# Shaping an antibody interface against a DUF6916 protein

The target is a DUF6916 domain-containing protein from *Candidatus* Koribacter versatilis, and the sequence used here may represent a single domain of it.

Target sequence: MASATHRDQRGQTVTVAIELSKELFKANLRTVFHFSLGEAGKRDLELMEVTLGKTDPRYETFSLMFRGAREEHLEQRTYDVNHDAIGEFPLFITAVERNDAGTFYEAVFNRLLRAEG

The site consists mainly of β-strands and their adjoining loops. It combines uncharged target residues, including Thr51, Leu52, Phe62, Met65 and Val96, with charged ones such as Arg30, Glu97 and Glu106. The binder is an antibody Fv.

Starting design: VH: EVQLVESGGGLIQPGGSLRLSCAASGFSFSSGAMSWVRQAPGKGLEWVSVINKFGNTFYADSVKGRFTISRDNSKNTLYLQMSSLRAEDTAVYYCAREHPQPSAYWGQGTMVTVSS VL: DIQMTQSPFTLSASVGDRVTITCRASQSVSDDLNWYQQKPGKAPKLLIYAASNLKSGVPSRFSGSESGTDFTLTISSLQPEDFATYYCQQDYDDLYTFGQGTKVEIK

Computed backbone of the complex, before any changes:
Amino acid sequence: MASATHRDQRGQTVTVAIELSKELFKANLRTVFHFSLGEAGKRDLELMEVTLGKTDPRYETFSLMFRGAREEHLEQRTYDVNHDAIGEFPLFITAVERNDAGTFYEAVFNRLLRAEG
Amino acid sequence: EVQLVESGGGLIQPGGSLRLSCAASGFSFSSGAMSWVRQAPGKGLEWVSVINKFGNTFYADSVKGRFTISRDNSKNTLYLQMSSLRAEDTAVYYCAREHPQPSAYWGQGTMVTVSS
Amino acid sequence: DIQMTQSPFTLSASVGDRVTITCRASQSVSDDLNWYQQKPGKAPKLLIYAASNLKSGVPSRFSGSESGTDFTLTISSLQPEDFATYYCQQDYDDLYTFGQGTKVEIK
Repeated sequence: MASATHRDQRGQTVTVAIELSKELFKANLRTVFHFSLGEAGKRDLELMEVTLGKTDPRYETFSLMFRGAREEHLEQRTYDVNHDAIGEFPLFITAVERNDAGTFYEAVFNRLLRAEG
Repeated sequence: EVQLVESGGGLIQPGGSLRLSCAASGFSFSSGAMSWVRQAPGKGLEWVSVINKFGNTFYADSVKGRFTISRDNSKNTLYLQMSSLRAEDTAVYYCAREHPQPSAYWGQGTMVTVSS
Repeated sequence: DIQMTQSPFTLSASVGDRVTITCRASQSVSDDLNWYQQKPGKAPKLLIYAASNLKSGVPSRFSGSESGTDFTLTISSLQPEDFATYYCQQDYDDLYTFGQGTKVEIK
């Protein structure tokens, strides 16, 4: 799960292989991601953290932490997500905590890195 | 209800070793960072060590090479292995949950006294 | 390491006074700055998170603000139960450094 699609300025869908890397998400910390609920609408979650996993030359592990409304409860499943700067991509999330600041959801990536030499 | 319970403190001679434990319940232990914070008698709070959810560890310079933080997510337990203990390590040791947003969850602490 | 320099170290005040405590970070920590209150023999209690957000249940006389790397905790009208030691803490990086503390004492 390493790429996203997005629409150009004319509204046409463009398939672009934008890698869903830790750097991409770190550049978009504290921005809103739109999670589709299909006919039920959309929910906006804010990207709060990108946590790096252990270093490995073949792959990288990282996690995202999203914050939603305290009273909202998104089920553990894959959602179609849209972001203004990144485009559209599927993302599996799990609710992991609720506190004064909101309800928090985790997504974990294990992304294969290109081999070098 | 959220609980953090430290144990394993006590009196130890300089150069000795001690292992602290922190049992956690009432929240998703595996999804956040956990830390040890200490307070010497009459002194301020001093951060000691943190372990993130992937097991990456970080230490204050004063304890590097002597203390090892670890976690067992299957038992919801945080550990601090202390070795080469010194008199200046005498303190109450708290475990705390740090993320995903600062949780207000601190244990009540366990006292470590290093004295000959 | 990010250093958190807190001032003053000790502050004497009377009930009803406006109290201001400052904390300066040695580098930018965004708004990742928390304020804690600690009374003798007790664990610290979170008052303010993310520089200016009041934790649920904390009286509204407490407020936090930031300007660059300078952070301020304000108690608008000091109450008897507010005599305690206050700490700032950054959680911007993985080291979670505390300031030295400010003891607020009764005059």

Residues are numbered sequentially along each chain, without an antibody numbering scheme. All structures and all shifts in binding described here come from computation, not experiment. Each variant is built on, and compared with, the best design so far, called the template.

## Heavy-chain CDR-H2 and the surrounding loops

The first variant changes heavy-chain phenylalanine 54 to asparagine and light-chain aspartate 31 to lysine, and it comes out behind in the prediction. In the template, the CDR-H2 phenylalanine lies against target residues Thr51 to Gly53 and Thr61 to Ser63, while the CDR-L1 aspartate forms a salt bridge with target Arg30. The variant cannot be placed reliably on the target. Lost ring packing and charge repulsion are both plausible causes.

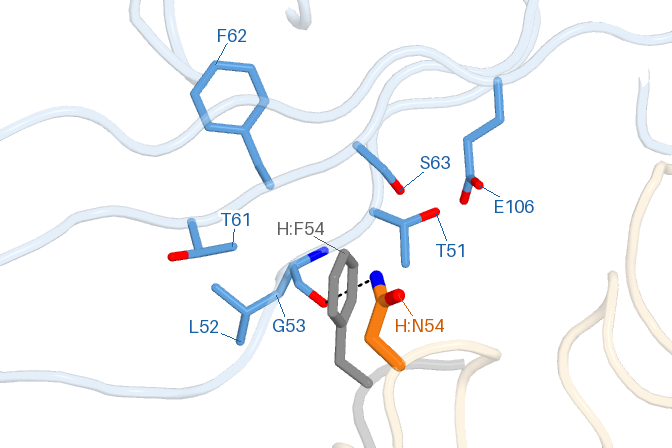
Heavy-chain phenylalanine 54 (gray) to asparagine (orange), with target residues in blue, including Thr51, Leu52 and Phe62. The close-ups each come from a single predicted structure, whose polar contacts are dashed; the text counts only contacts that most of the models share.

Mutating heavy-chain lysine 53 to alanine and heavy-chain glutamine 101 to serine is expected to reduce affinity sharply. The lysine rests on target Thr51, hydrogen bonds to Ser63 and pairs with Glu106, whereas the CDR-H3 glutamine only grazes the target. No dependable binding mode emerges, and the lysine is the likelier cause, since alanine cannot replace its polar interactions.

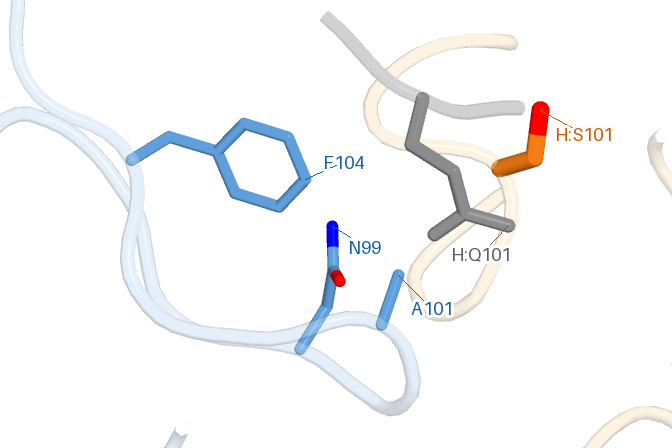
Heavy-chain glutamine 101 to serine, overlaid on the template's pose near target Asn99, Ala101 and Phe104.

With heavy-chain serine 31 changed to threonine and heavy-chain phenylalanine 54 to serine, the design falls far behind in the prediction. The original CDR-H1 serine touches target Val96, but the variant's contacts are uncertain. Threonine adds only a methyl group, so suspicion falls mainly on removal of the aromatic ring.

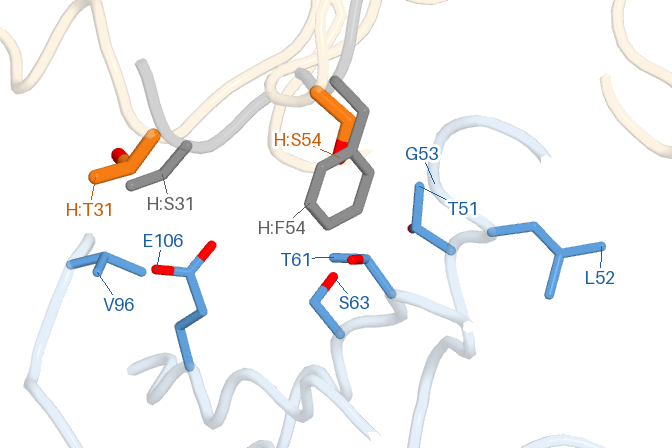
Heavy-chain serine 31 to threonine and phenylalanine 54 to serine, superimposed on the template's pose beside target Val96, Thr51 and Thr61.

## Around the target's Glu97 to Ala101 segment

Light-chain tyrosine 49 to phenylalanine, a framework mutation, leaves predicted affinity essentially unchanged. Either ring sits against target Ala101, suggesting that the hydroxyl contributes little. The template keeps its tyrosine.

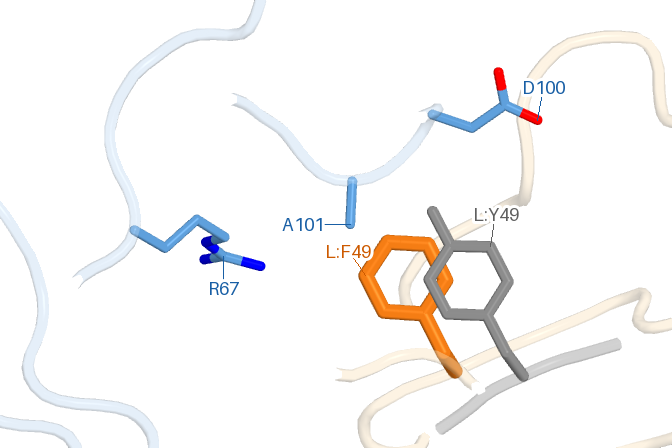
Light-chain tyrosine 49 to phenylalanine, with target Arg67, Asp100 and Ala101.

In CDR-H3, heavy-chain arginine 97 to lysine and serine 103 to threonine together come out level in the prediction. Lysine preserves the positive charge and the salt bridge to target Glu97. Threonine loses the serine's marginal contact with that glutamate, and heavy-chain Gln101 gains a backbone hydrogen bond to target Asn99. Neither mutation is retained.

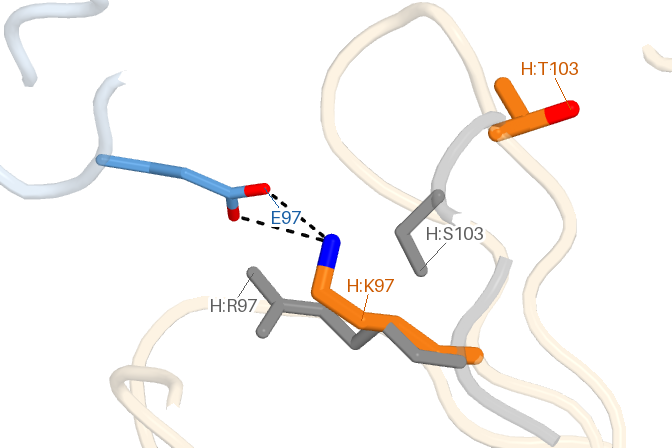
Heavy-chain arginine 97 to lysine and serine 103 to threonine, beside target Glu97.

## The heavy-chain loops across the strands

Changing heavy-chain phenylalanine 54 to tyrosine and asparagine 56 to methionine is expected to reduce affinity greatly. The asparagine hydrogen bonds to the backbone of target Leu52, a role methionine cannot fill, and tyrosine may bring a hydroxyl into a space that suits a plain ring. Without a trustworthy model of the complex, either explanation remains open.

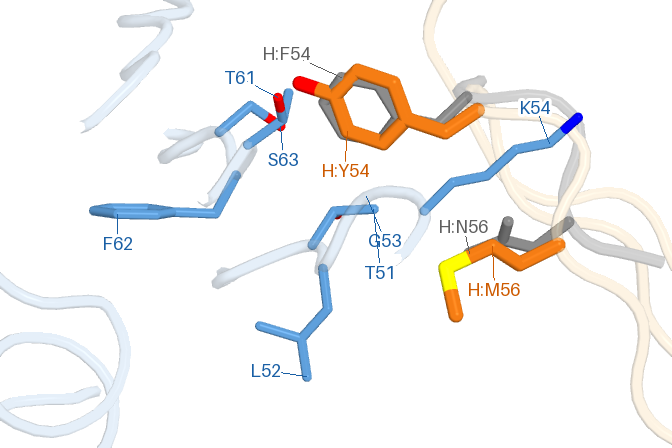
Heavy-chain phenylalanine 54 to tyrosine and asparagine 56 to methionine, with target Thr51 to Lys54 and Thr61 to Ser63.

The variant combining heavy-chain serine 31 to valine with heavy-chain glutamate 98 to leucine comes out far ahead in the prediction. Valine meets target Val96 as serine does, but offers it a nonpolar partner. Position 98, in CDR-H3, has no stable target contact in either form, so any effect is probably indirect, perhaps through loop shape or removal of negative charge near an acidic surface.

Elsewhere, heavy-chain Ser28 gains a hydrogen bond to the target's Val96 backbone and packing against Glu97, while heavy-chain Pro100 trades target Glu97 for Glu49. Light-chain Tyr49 leaves target Ala101, and light-chain Ser56 loses its backbone hydrogen bond to target Asp100. The credit cannot be divided between the mutations, and both enter the template.

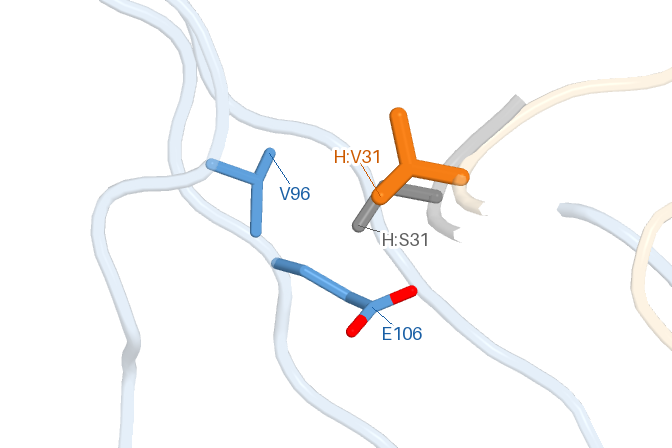
Heavy-chain serine 31 to valine, with target Val96 and Glu106.

## The light chain near target Arg30

Light-chain aspartate 31 to methionine makes no appreciable difference to predicted affinity and is not kept. The aspartate's packing and salt bridge with target Arg30 disappear, and methionine finds no lasting contact in exchange. This salt bridge therefore appears dispensable.

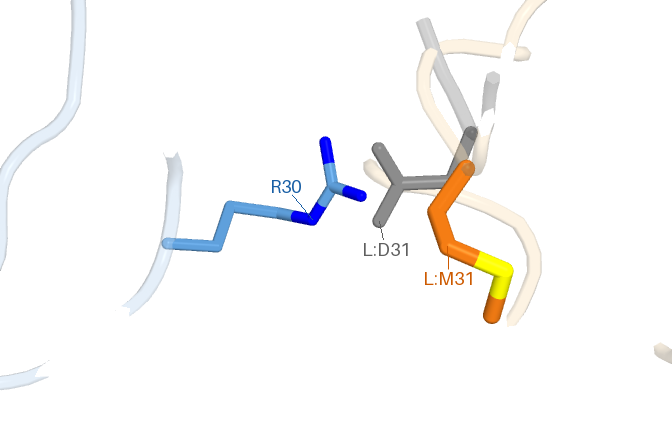
Light-chain aspartate 31 to methionine, near target Arg30.

Light-chain asparagine 53 to arginine, in CDR-L2, is expected to enhance affinity. Whereas asparagine has no persistent contact, the longer arginine lies against target Arg30 and forms a salt bridge with Glu46. These gains presumably outweigh the nearby positive charge of target Arg67. The arginine joins the template.

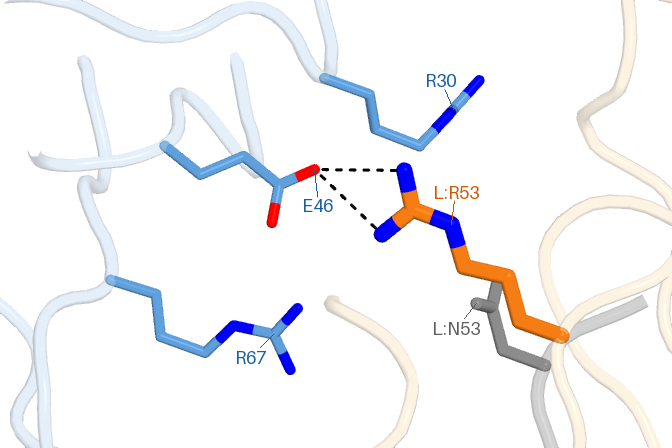
Light-chain asparagine 53 to arginine, among target Arg30, Glu46 and Arg67.

## Polar positions on both chains

Heavy-chain asparagine 52 to phenylalanine, paired with light-chain aspartate 32 to glutamate, puts the design far behind in the prediction. Phenylalanine still touches target Thr51 but lacks the asparagine's hydrogen bond to the Leu52 backbone. Hydrogen bonds from heavy-chain Lys53 to target Ser63 and from heavy-chain Asn56 to the target's Gly53 backbone also vanish. Because the glutamate keeps the salt bridge to target Arg30, disruption of CDR-H2 is the more plausible cause.

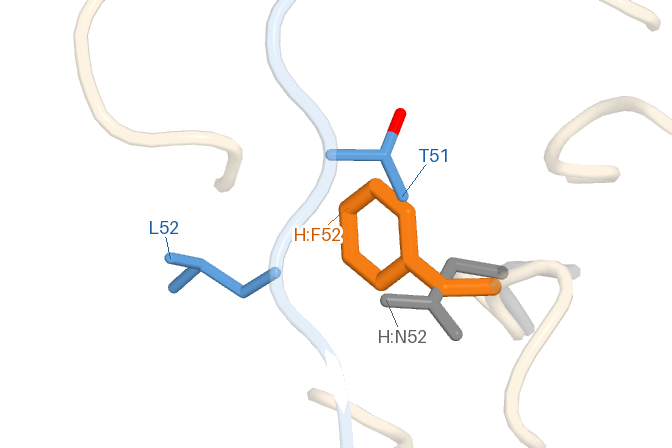
Heavy-chain asparagine 52 to phenylalanine, with target Thr51 and Leu52.

On its own, heavy-chain glutamine 101 to serine comes out even in the prediction and is not adopted. A faint contact with target Met48 is lost, and heavy-chain Pro100 leaves target Glu49. Meanwhile, heavy-chain Pro102 reaches Met48, and light-chain Lys55 pairs with target Asp100. Although the template has since changed, this tolerance supports attributing the earlier double mutant's decline to loss of heavy-chain Lys53.

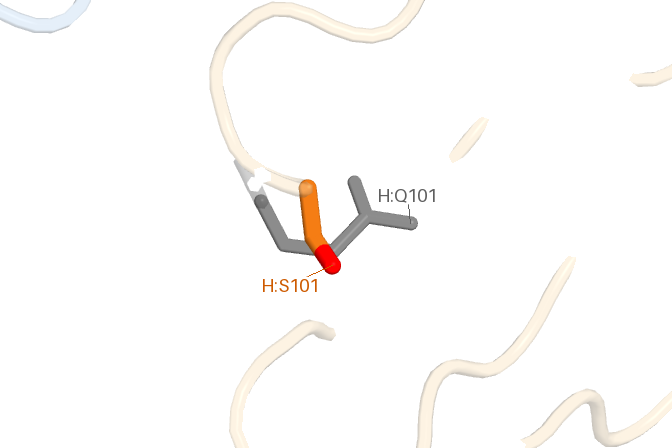
Close-up of heavy-chain glutamine 101 to serine, with no target residue near enough to draw.

Changing light-chain aspartate 31 to glutamate and light-chain arginine 53 to leucine is expected to reduce affinity. Neither new side chain holds a target contact, so the respective salt bridges to Arg30 and Glu46 are lost. Since position 31 tolerates methionine, the arginine is probably the greater loss.

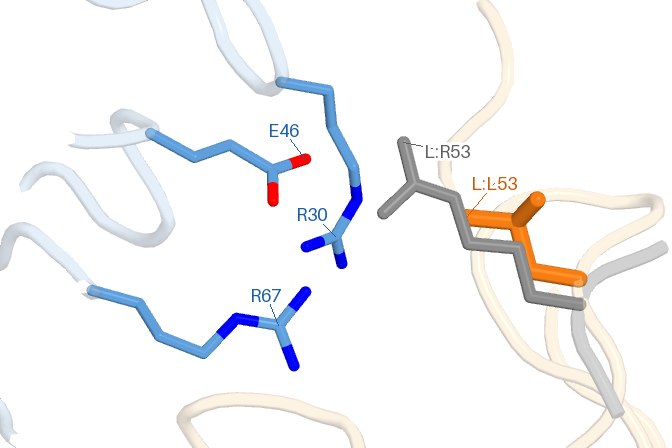
Light-chain arginine 53 to leucine, with target Arg30, Glu46 and Arg67.

## CDR-H1 beside target Val96

A variant carrying heavy-chain serine 28 to threonine and light-chain aspartate 32 to asparagine is predicted to bind about as well as the template. Threonine keeps the hydrogen bond to the target's Val96 backbone but loses the contacts with Glu97. Asparagine replaces the salt bridge to target Arg30 with a hydrogen bond. In possible compensation, heavy-chain His99 gains a hydrogen bond to target Glu49, and heavy-chain Pro100 settles against target Met65 and Phe104. The template stands.

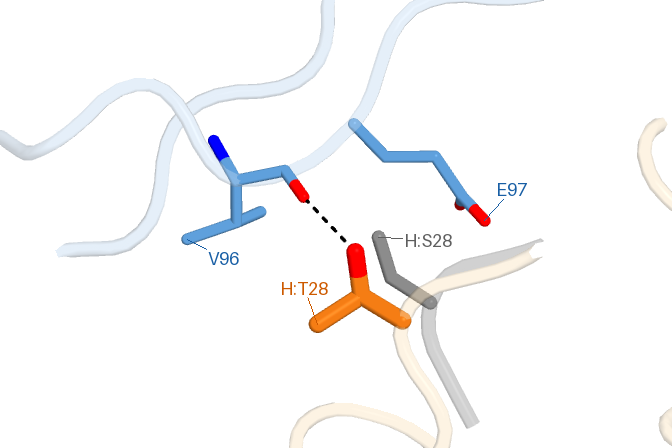
Heavy-chain serine 28 to threonine in the double mutant, beside target Val96 and Glu97.

Made alone, heavy-chain serine 28 to threonine is also neutral in the prediction. The backbone-mediated hydrogen bonds with target Val96 and Glu97 persist, although packing against Glu97 does not. Either small hydroxyl-bearing residue seems adequate, and serine stays.

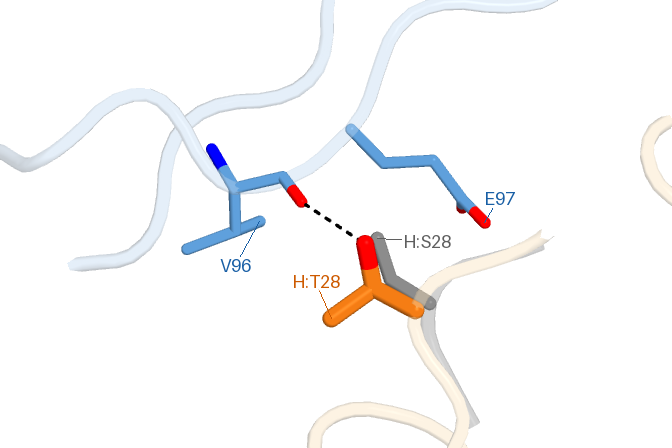
Heavy-chain serine 28 to threonine alone, with target Val96 and Glu97.

## The second CDR of each chain

Heavy-chain phenylalanine 54 to threonine, together with heavy-chain histidine 99 to phenylalanine, is expected to reduce affinity substantially. The variant has no reliable placement. Threonine is probably too small to cover the target patch around Leu52 and Phe62, and a nonpolar ring may suit target Glu49 less well than the histidine that rests there. The two effects cannot be separated.

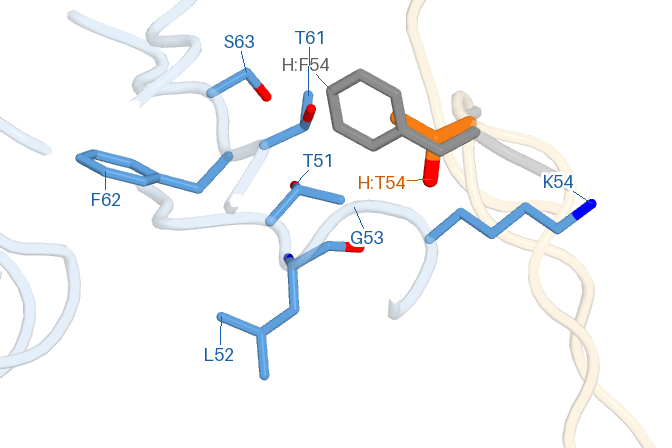
Heavy-chain phenylalanine 54 to threonine, laid onto the template's pose with target Thr51 to Lys54 and Thr61 to Ser63.

Light-chain arginine 53 to isoleucine comes out behind in the prediction. Both the packing against target Arg30 and the salt bridge to Glu46 disappear. Asparagine, leucine and isoleucine all fail to engage the target here, which suggests that reach and positive charge matter.

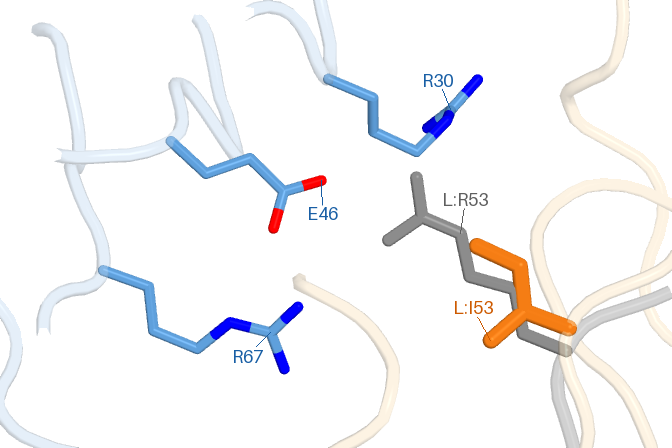
Light-chain arginine 53 to isoleucine, near target Arg30, Glu46 and Arg67.

## The interface as a whole

The best design carries heavy-chain serine 31 to valine, heavy-chain glutamate 98 to leucine and light-chain asparagine 53 to arginine. It comes out far ahead of the starting design in the prediction.

Final design: VH: EVQLVESGGGLIQPGGSLRLSCAASGFSFSVGAMSWVRQAPGKGLEWVSVINKFGNTFYADSVKGRFTISRDNSKNTLYLQMSSLRAEDTAVYYCARLHPQPSAYWGQGTMVTVSS VL: DIQMTQSPFTLSASVGDRVTITCRASQSVSDDLNWYQQKPGKAPKLLIYAASRLKSGVPSRFSGSESGTDFTLTISSLQPEDFATYYCQQDYDDLYTFGQGTKVEIK

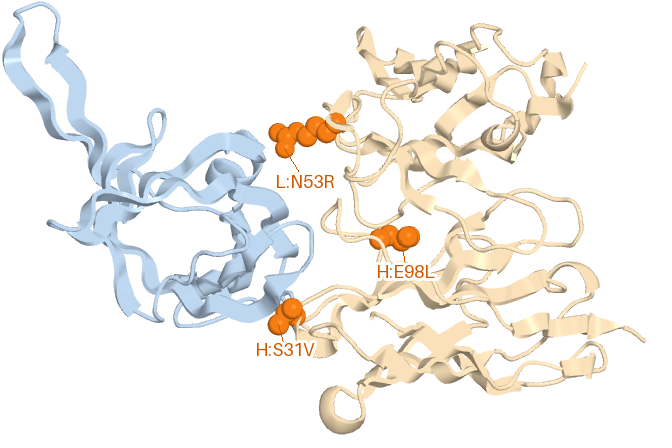
The final complex, with the target pale blue, the binder pale orange and the mutated side chains as orange spheres.

The predictions favor an intact heavy-chain CDR-H2: an aromatic Phe54 against the strands, a positive Lys53 reaching target Glu106, and the amides of Asn52 and Asn56 bonding to target backbone. Every variant altering this loop falls behind, although each carries two mutations. They also favor nonpolar valine and leucine at heavy-chain positions 31 and 98, tested only as a pair, and a long, positive side chain at light-chain position 53 to reach target Glu46.

Conservative changes appear tolerated at heavy-chain positions 28, 97, 101 and 103 and at light-chain position 49, as does removing the charge at light-chain position 31 or 32. The changes to avoid, on this computed evidence, are replacing the CDR-H2 phenylalanine with a smaller or more polar residue, exchanging that loop's hydrogen-bonding side chains for nonpolar ones, and putting a branched hydrophobic residue in place of light-chain Arg53.